# Shaping a minibinder against a bacterial cytoplasmic protein

The starting design is an 83-residue helical minibinder that lays its second and fourth helices against a cytoplasmic protein from Pseudomonadota.

Target sequence: MNDFDADALKRLVTVTMPFGKHKGTVIADLPGNYLNWFAREGFPPGQIGALLALMHELDHNGLSHLLRPLRGRT

Starting design: MTKEEIIKEHYRLLDKIENTDSGKDLFKMLKEHVDLVVDNYEKKDEEIKKIILMVYKAGLKKSEKQGNKLLAYVIYAFIEAAQ

Structure prediction before any mutation:
């Protein structure tokens, strides 16, 4: 769980999945069912796992759409 | 959209957000505002930038009052990114 780190939200729209079926896909673009699978089986250790957990929480609460301003703010 | 129309839409959304007590309605209004911001690239315009921030700050206050910490987190990130 991230403690209100705005940079973590920016990383969701910039960092890509480093492995697996969706390697190369921006974390924020991962399918909800893929994120749900990690939630059931366990998120990976380290930064990538923290990002996946955050993205899952946003997606589960229907907030994924709200990330759009961060995508267009480069 | 013209600058005048953009500004009017932001103020309409600000008024709606300030007057809502519904978490579902707040989320819906913030989605509409996000679309307005993304679809309009007047970021160099200081007047538009200020009203965008006013709307985000109103949304943040409402999300905090409603106890919606995750929504507040997302809005806080918008405020940081918009500056």
């Amino acid at each position: 769980m991230n403690d209100f780190d705005a940079d973590a939200l920016k990383r969701l729209v910039t960092v890509t999945m480093p492995f697996g079926k969706h390697k190369g896909t921006v974390i924020a673009d991962l399918p909800g069912n893929y994120l749900n699978w990690f939630a059931r089986e366990g998120f990976p250790p380290g930064q990538i796992g923290a990002l996946l957990a955050l993205m899952h929480e946003l997606d589960h609460n229907g907030l994924s759409h709200l990330l759009r301003p961060l995508r267009g703010r480069t | 959209m013209t600058k005048e129309e953009i500004i009017k839409e932001h103020y309409r959304l600000l008024d709606k957000i300030e007057n809502t007590d519904s978490g579902k309605d707040l989320f819906k209004m913030l989605k509409e505002h996000v679309d307005l911001v993304v679809d309009n690239y007047e970021k160099k315009d200081e007047e538009i930038k200020k009203i965008i921030l006013m709307v985000y700050k109103a949304g943040l206050k409402k999300s905090e009052k409603q106890g919606n910490k995750l929504l507040a987190y997302v809005i806080y990130a918008f405020i940081e990114a918009a500056q």

Binder helix 2 follows the target from G62 to R73, mixing nonpolar packing with polar contacts. Helix 4 covers a group of target leucines and reaches F4, D5 and A6 near the target's amino terminus. All structures and changes in binding described here come from computation, not measurement.

## Contacts along the two helices

Is the D35W variant predicted to retain less affinity than the starting design, the current lead? Yes, it retains less. On helix 2, D35 hydrogen bonds to target H65 and forms a salt bridge with target R68. Tryptophan cannot supply that negative charge, a likely cause of the loss, though the variant cannot be placed reliably on the target.

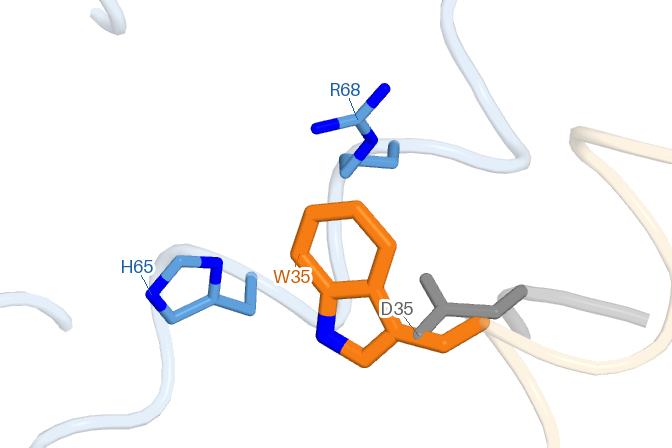
D35W beside target H65 and R68, with the old side chain gray, the new one orange and target residues blue. Dashes in these pictures mark polar contacts in a single prediction; only those that persist from model to model count as bonds in the text.

Is E80L expected to increase affinity? No, a decrease is expected. E80, near the end of helix 4, rests against target A6. Leucine might seem a natural partner for alanine, but this edge position may prefer a side chain that tolerates water. The variant's own contacts are uncertain.

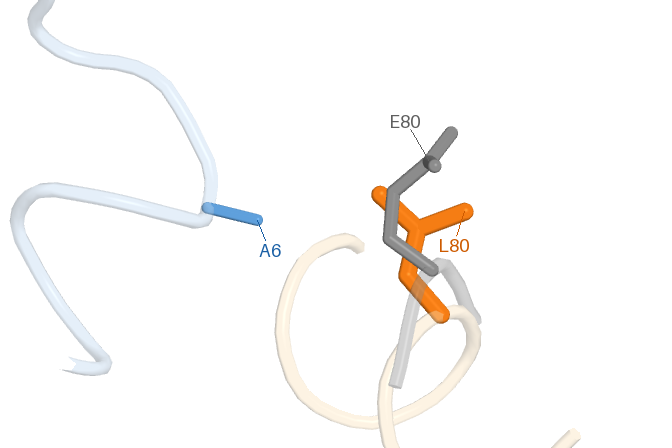
E80L beside target A6.

Is V34N+D35W likely to harm binding? Yes, it is likely harmful. Binder V34 sits against target L66 and P69, a nonpolar surface that should suit asparagine poorly, and D35 again gives up its charge. No dependable bound structure emerges, and since D35W is unfavorable alone, the part played by V34N is unclear.

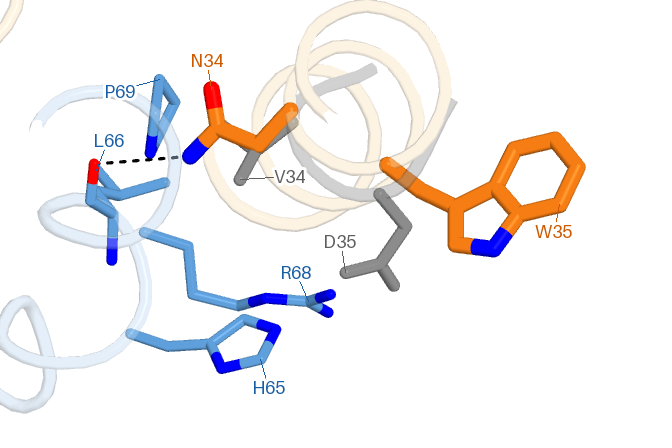
V34N+D35W with target H65, L66, R68 and P69.

Would V74E disrupt binding? Yes, predicted binding is severely disrupted. V74, on helix 4, meets target L66 within the leucine patch. The new arrangement is uncertain, but burying a carboxylate among leucines would strip away its water without offering a partner for the charge.

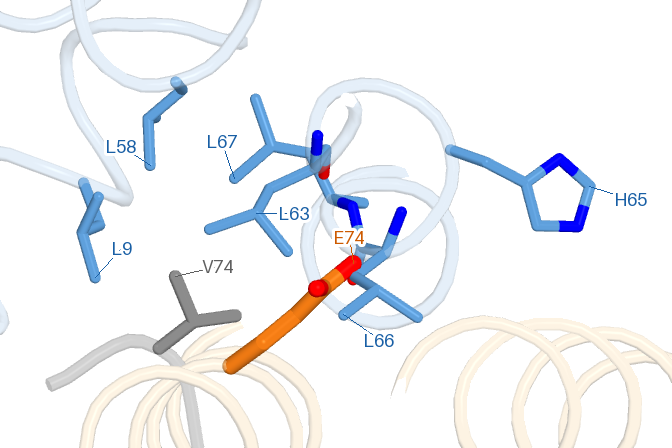
V74E laid onto the earlier design's pose, with target L9, L58, L63, H65, L66 and L67.

What would you expect from D35L? Expect weaker binding, so the starting design remains the current lead. Leucine, like tryptophan, yields no trustworthy placement. With two quite different nonpolar replacements both falling short, the loss of aspartate's bonds to target H65 and R68 is a likelier explanation than bulk alone.

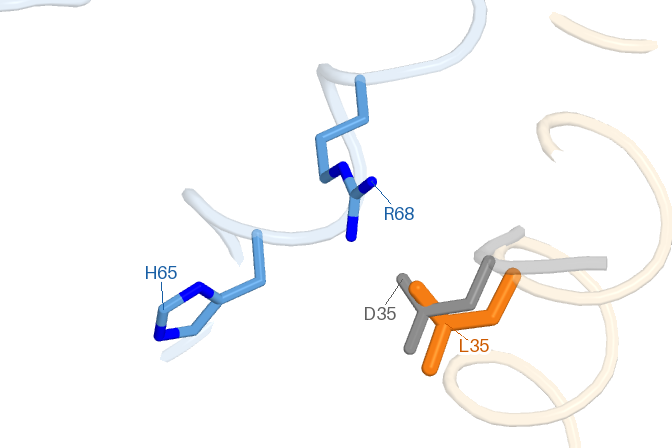
D35L beside target H65 and R68.

## Around the target's L63 and P69

What does Y56W+L71M do to binding? It leaves predicted binding about the same, and neither mutation is kept. Binder position 56, on helix 3, only grazes target P69 with either ring. On helix 4, methionine brushes target L63 and L66 as lightly as leucine does. Elsewhere, binder V34 gains contact with target R68, while binder E80 leaves target A6.

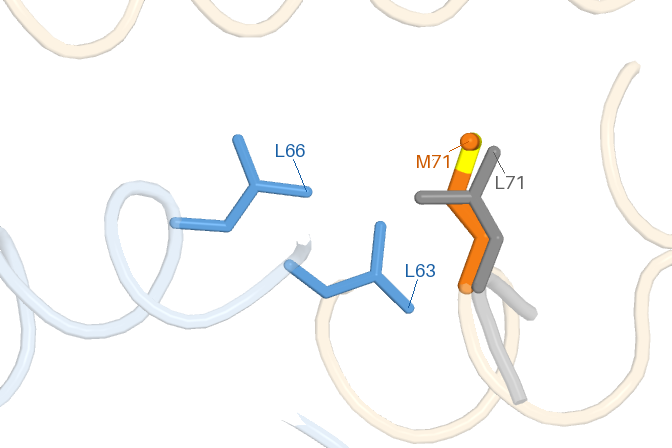
L71M beside target L63 and L66.

Is the F27I+Y41Q variant predicted to retain less affinity than the current lead? No, it holds far more and becomes the current lead. On helix 2, F27 spans target G62, L63 and L66, whereas isoleucine touches only L63. Binder K31 gains a hydrogen bond to the target G62 backbone, perhaps because removing the ring makes room, and binder E80 loosens from target A6. Position 41 has no lasting target contact before or after, but this round cannot separate the two mutations.

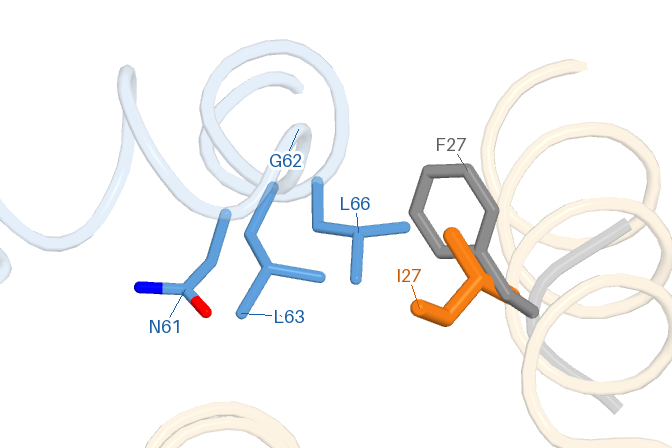
F27I with target N61, G62, L63 and L66.

Is L70R+Y73S expected to increase affinity? No, a large decrease is expected. On helix 4, L70 nestles among target E57, L58, N61 and L63; arginine keeps only E57, forming a salt bridge. Binder Y73 covers target F4, D5, L9 and L54 and hydrogen bonds to the D5 backbone, while serine touches only F4. The salt bridge and new contacts from binder V74 and A77 apparently cannot repay the lost packing.

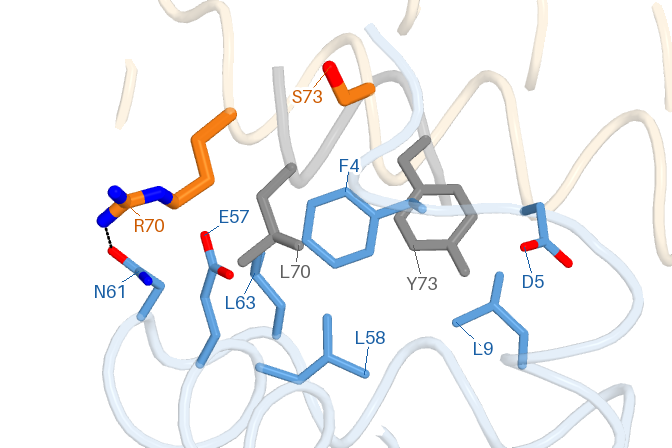
L70R+Y73S with target F4, D5, L9, E57, L58, N61 and L63.

Is V38Y likely to harm binding? Yes, it is likely harmful. V38, on helix 2, lies against target R68 and P69, and tyrosine keeps only R68. Binder Q41 now reaches target R73, but binder D39 loses its salt bridge to R68, suggesting that the large ring unsettles its neighbors.

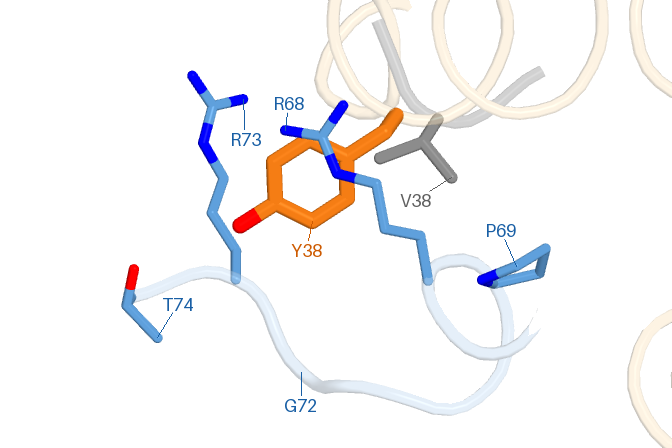
V38Y with target R68, P69, G72, R73 and T74.

## Helix 4 and the interface rim

Would L70S+E80G disrupt binding? Yes, modelled binding is weaker. Serine at binder position 70 hydrogen bonds to target E57 but gives up L58, N61 and L63. Glycine loses the faint touch of binder E80 on target A6 and may loosen the helix end. Either mutation could contribute.

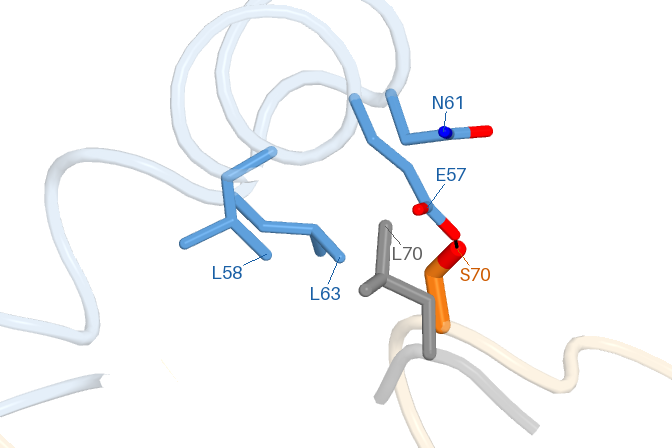
L70S with target E57, L58, N61 and L63.

What would you expect from A72L? Expect much weaker binding. A72, on helix 4, has no persistent target contact, and the variant has no reliable placement, so contacts do not explain the result. One possibility is that leucine crowds the binder's own fold and displaces the helix.

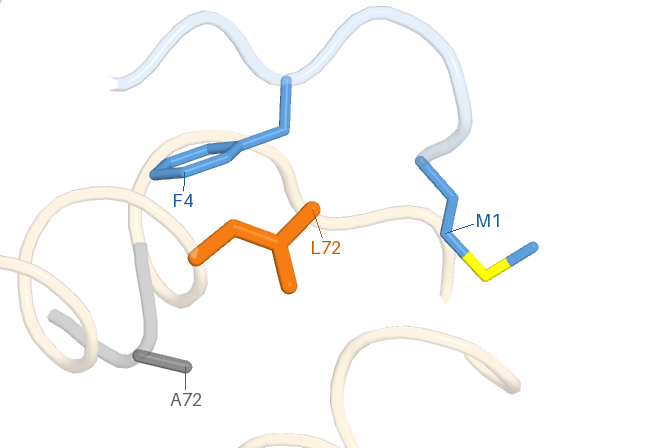
A72L with target M1 and F4.

What does Y73W do to binding? It impairs predicted binding. Tryptophan keeps contact with target D5 but loses tyrosine's backbone hydrogen bond and its packing against target F4, L9 and L54. An aromatic ring alone seems insufficient here, and tyrosine's shape and hydroxyl probably both matter.

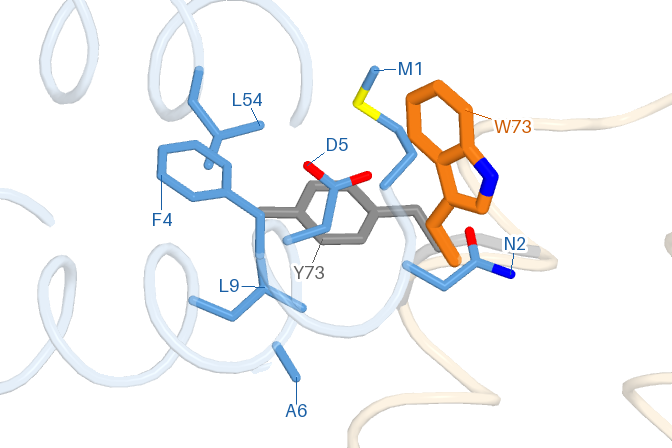
Y73W with target residues including F4, D5, A6, L9 and L54.

Is the L71Y variant predicted to retain less affinity than the current lead? Yes, far less. Binder L71 only skims target L63 and L66, while tyrosine presses against L63, so closer contact is no guarantee of improvement. Flexible methionine appears tolerated here alongside Y56W, which suggests that a rigid ring with a polar tip fits the space poorly.

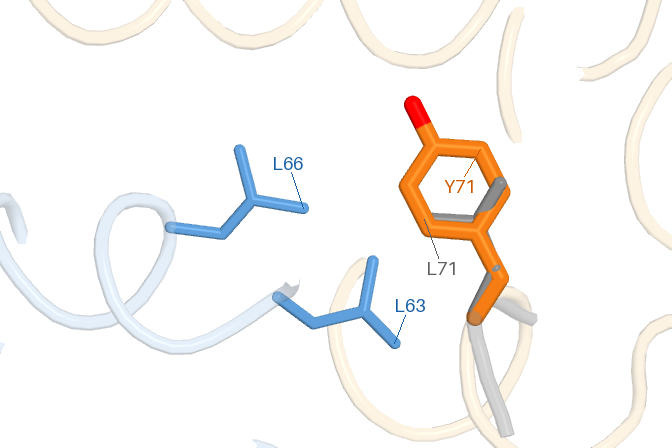
L71Y beside target L63 and L66.

Is Q41E expected to increase affinity? Yes, an increase is expected, and the mutation joins F27I in the current lead. Neither residue at this helix 2 position holds a steady target contact, and binder F78 actually loses contact with target L70. The contacts leave the gain unexplained, though longer-range attraction to the target's arginines is plausible.

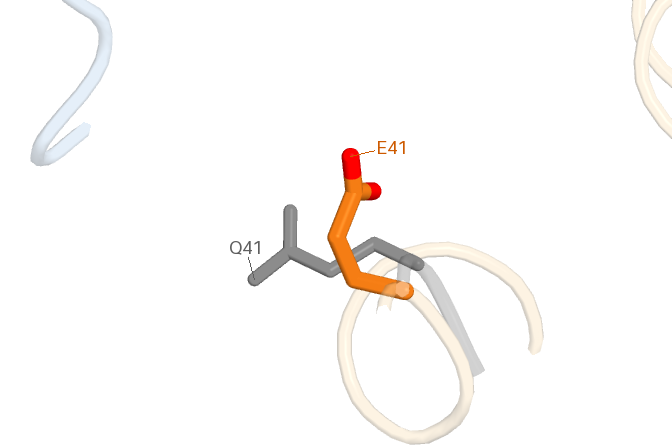
Q41E, with no target residue close enough to be drawn.

## The leucine patch and the target's F4

Is L70F likely to harm binding? Yes, it is likely harmful. Phenylalanine keeps leucine's target partners, E57, L58, N61 and L63, and adds L54. However, binder K31 and V74 lose target L66, and binder Y73 loses target L9. The larger ring may gain its local contact by propping the surfaces apart elsewhere.

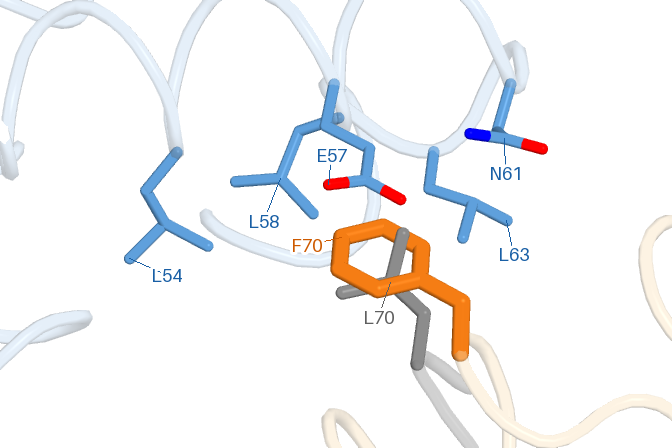
L70F with target L54, E57, L58, N61 and L63.

Would F78L disrupt binding? No, it enhances predicted binding and is carried into the current lead. On helix 4, F78 lies against target L66 and P69, whereas leucine meets target P69 and L70. Binder A77 also gains contact with target L9, so the smaller side chain may let the helix settle more snugly.

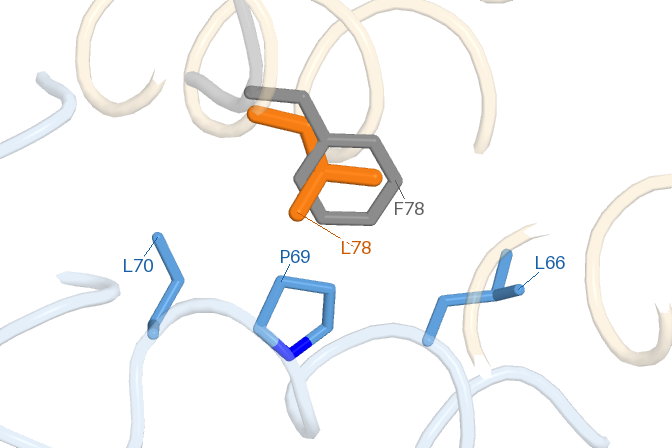
F78L with target L66, P69 and L70.

What would you expect from Y76R? Expect roughly unchanged binding, so the current lead keeps its tyrosine. Both side chains reach from helix 4 to target F4. Arginine's long stem and flat tip can probably lie against that ring about as well as tyrosine does.

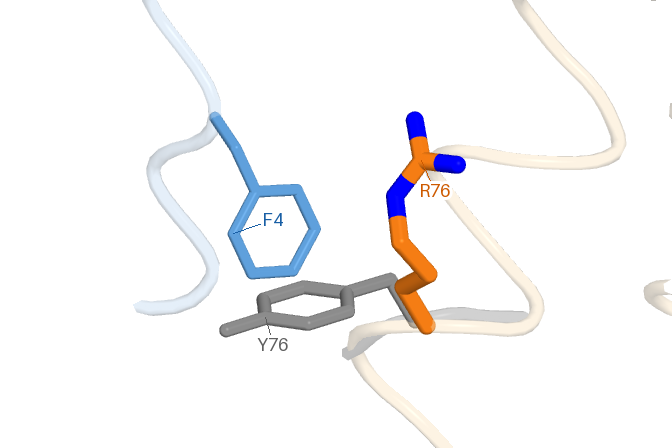
Y76R beside target F4.

## The whole interface

The best design of the series carries F27I+Y41E+F78L relative to the start. It is predicted to bind far better, with a confidently modelled interface.

Final design: MTKEEIIKEHYRLLDKIENTDSGKDLIKMLKEHVDLVVDNEEKKDEEIKKIILMVYKAGLKKSEKQGNKLLAYVIYALIEAAQ

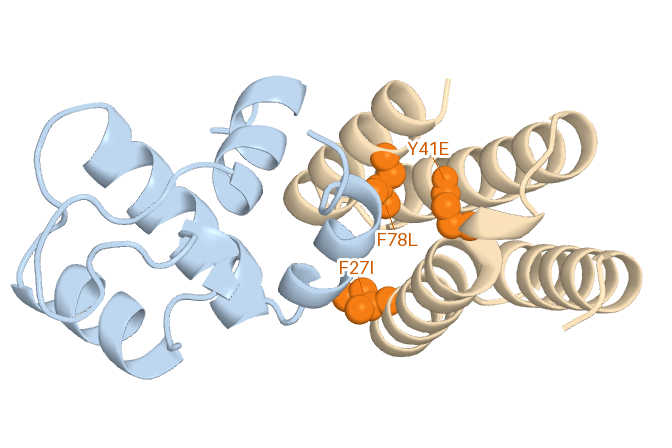
The final complex, with the target pale blue, the binder pale orange and the side chains that differ from the start as orange spheres.

The predictions favor moderately sized aliphatic side chains against the target's leucines and P69. On the binder, these are I27, V34 and V38 of helix 2, and L70, L71, V74 and L78 of helix 4, with I27 assessed only as part of a pair.

Around that core, they favor specific polar partners: binder D35 for target H65 and R68, binder D39 for R68, and binder K31 for the target G62 backbone. Binder Y73 anchors the target's amino-terminal region through packing and a hydrogen bond, with A77 alongside. Glutamate is preferred at binder positions 41 and 80 despite little direct contact, while position 76 accepts tyrosine or arginine.

The predictions argue against aromatic rings at binder positions 38, 70, 71 and 78, tryptophan at 73, added bulk at 72, a negative charge at 74 and nonpolar replacements at 35. Across this surface, a side chain that preserves its neighbors' fit tends to fare better than a larger one.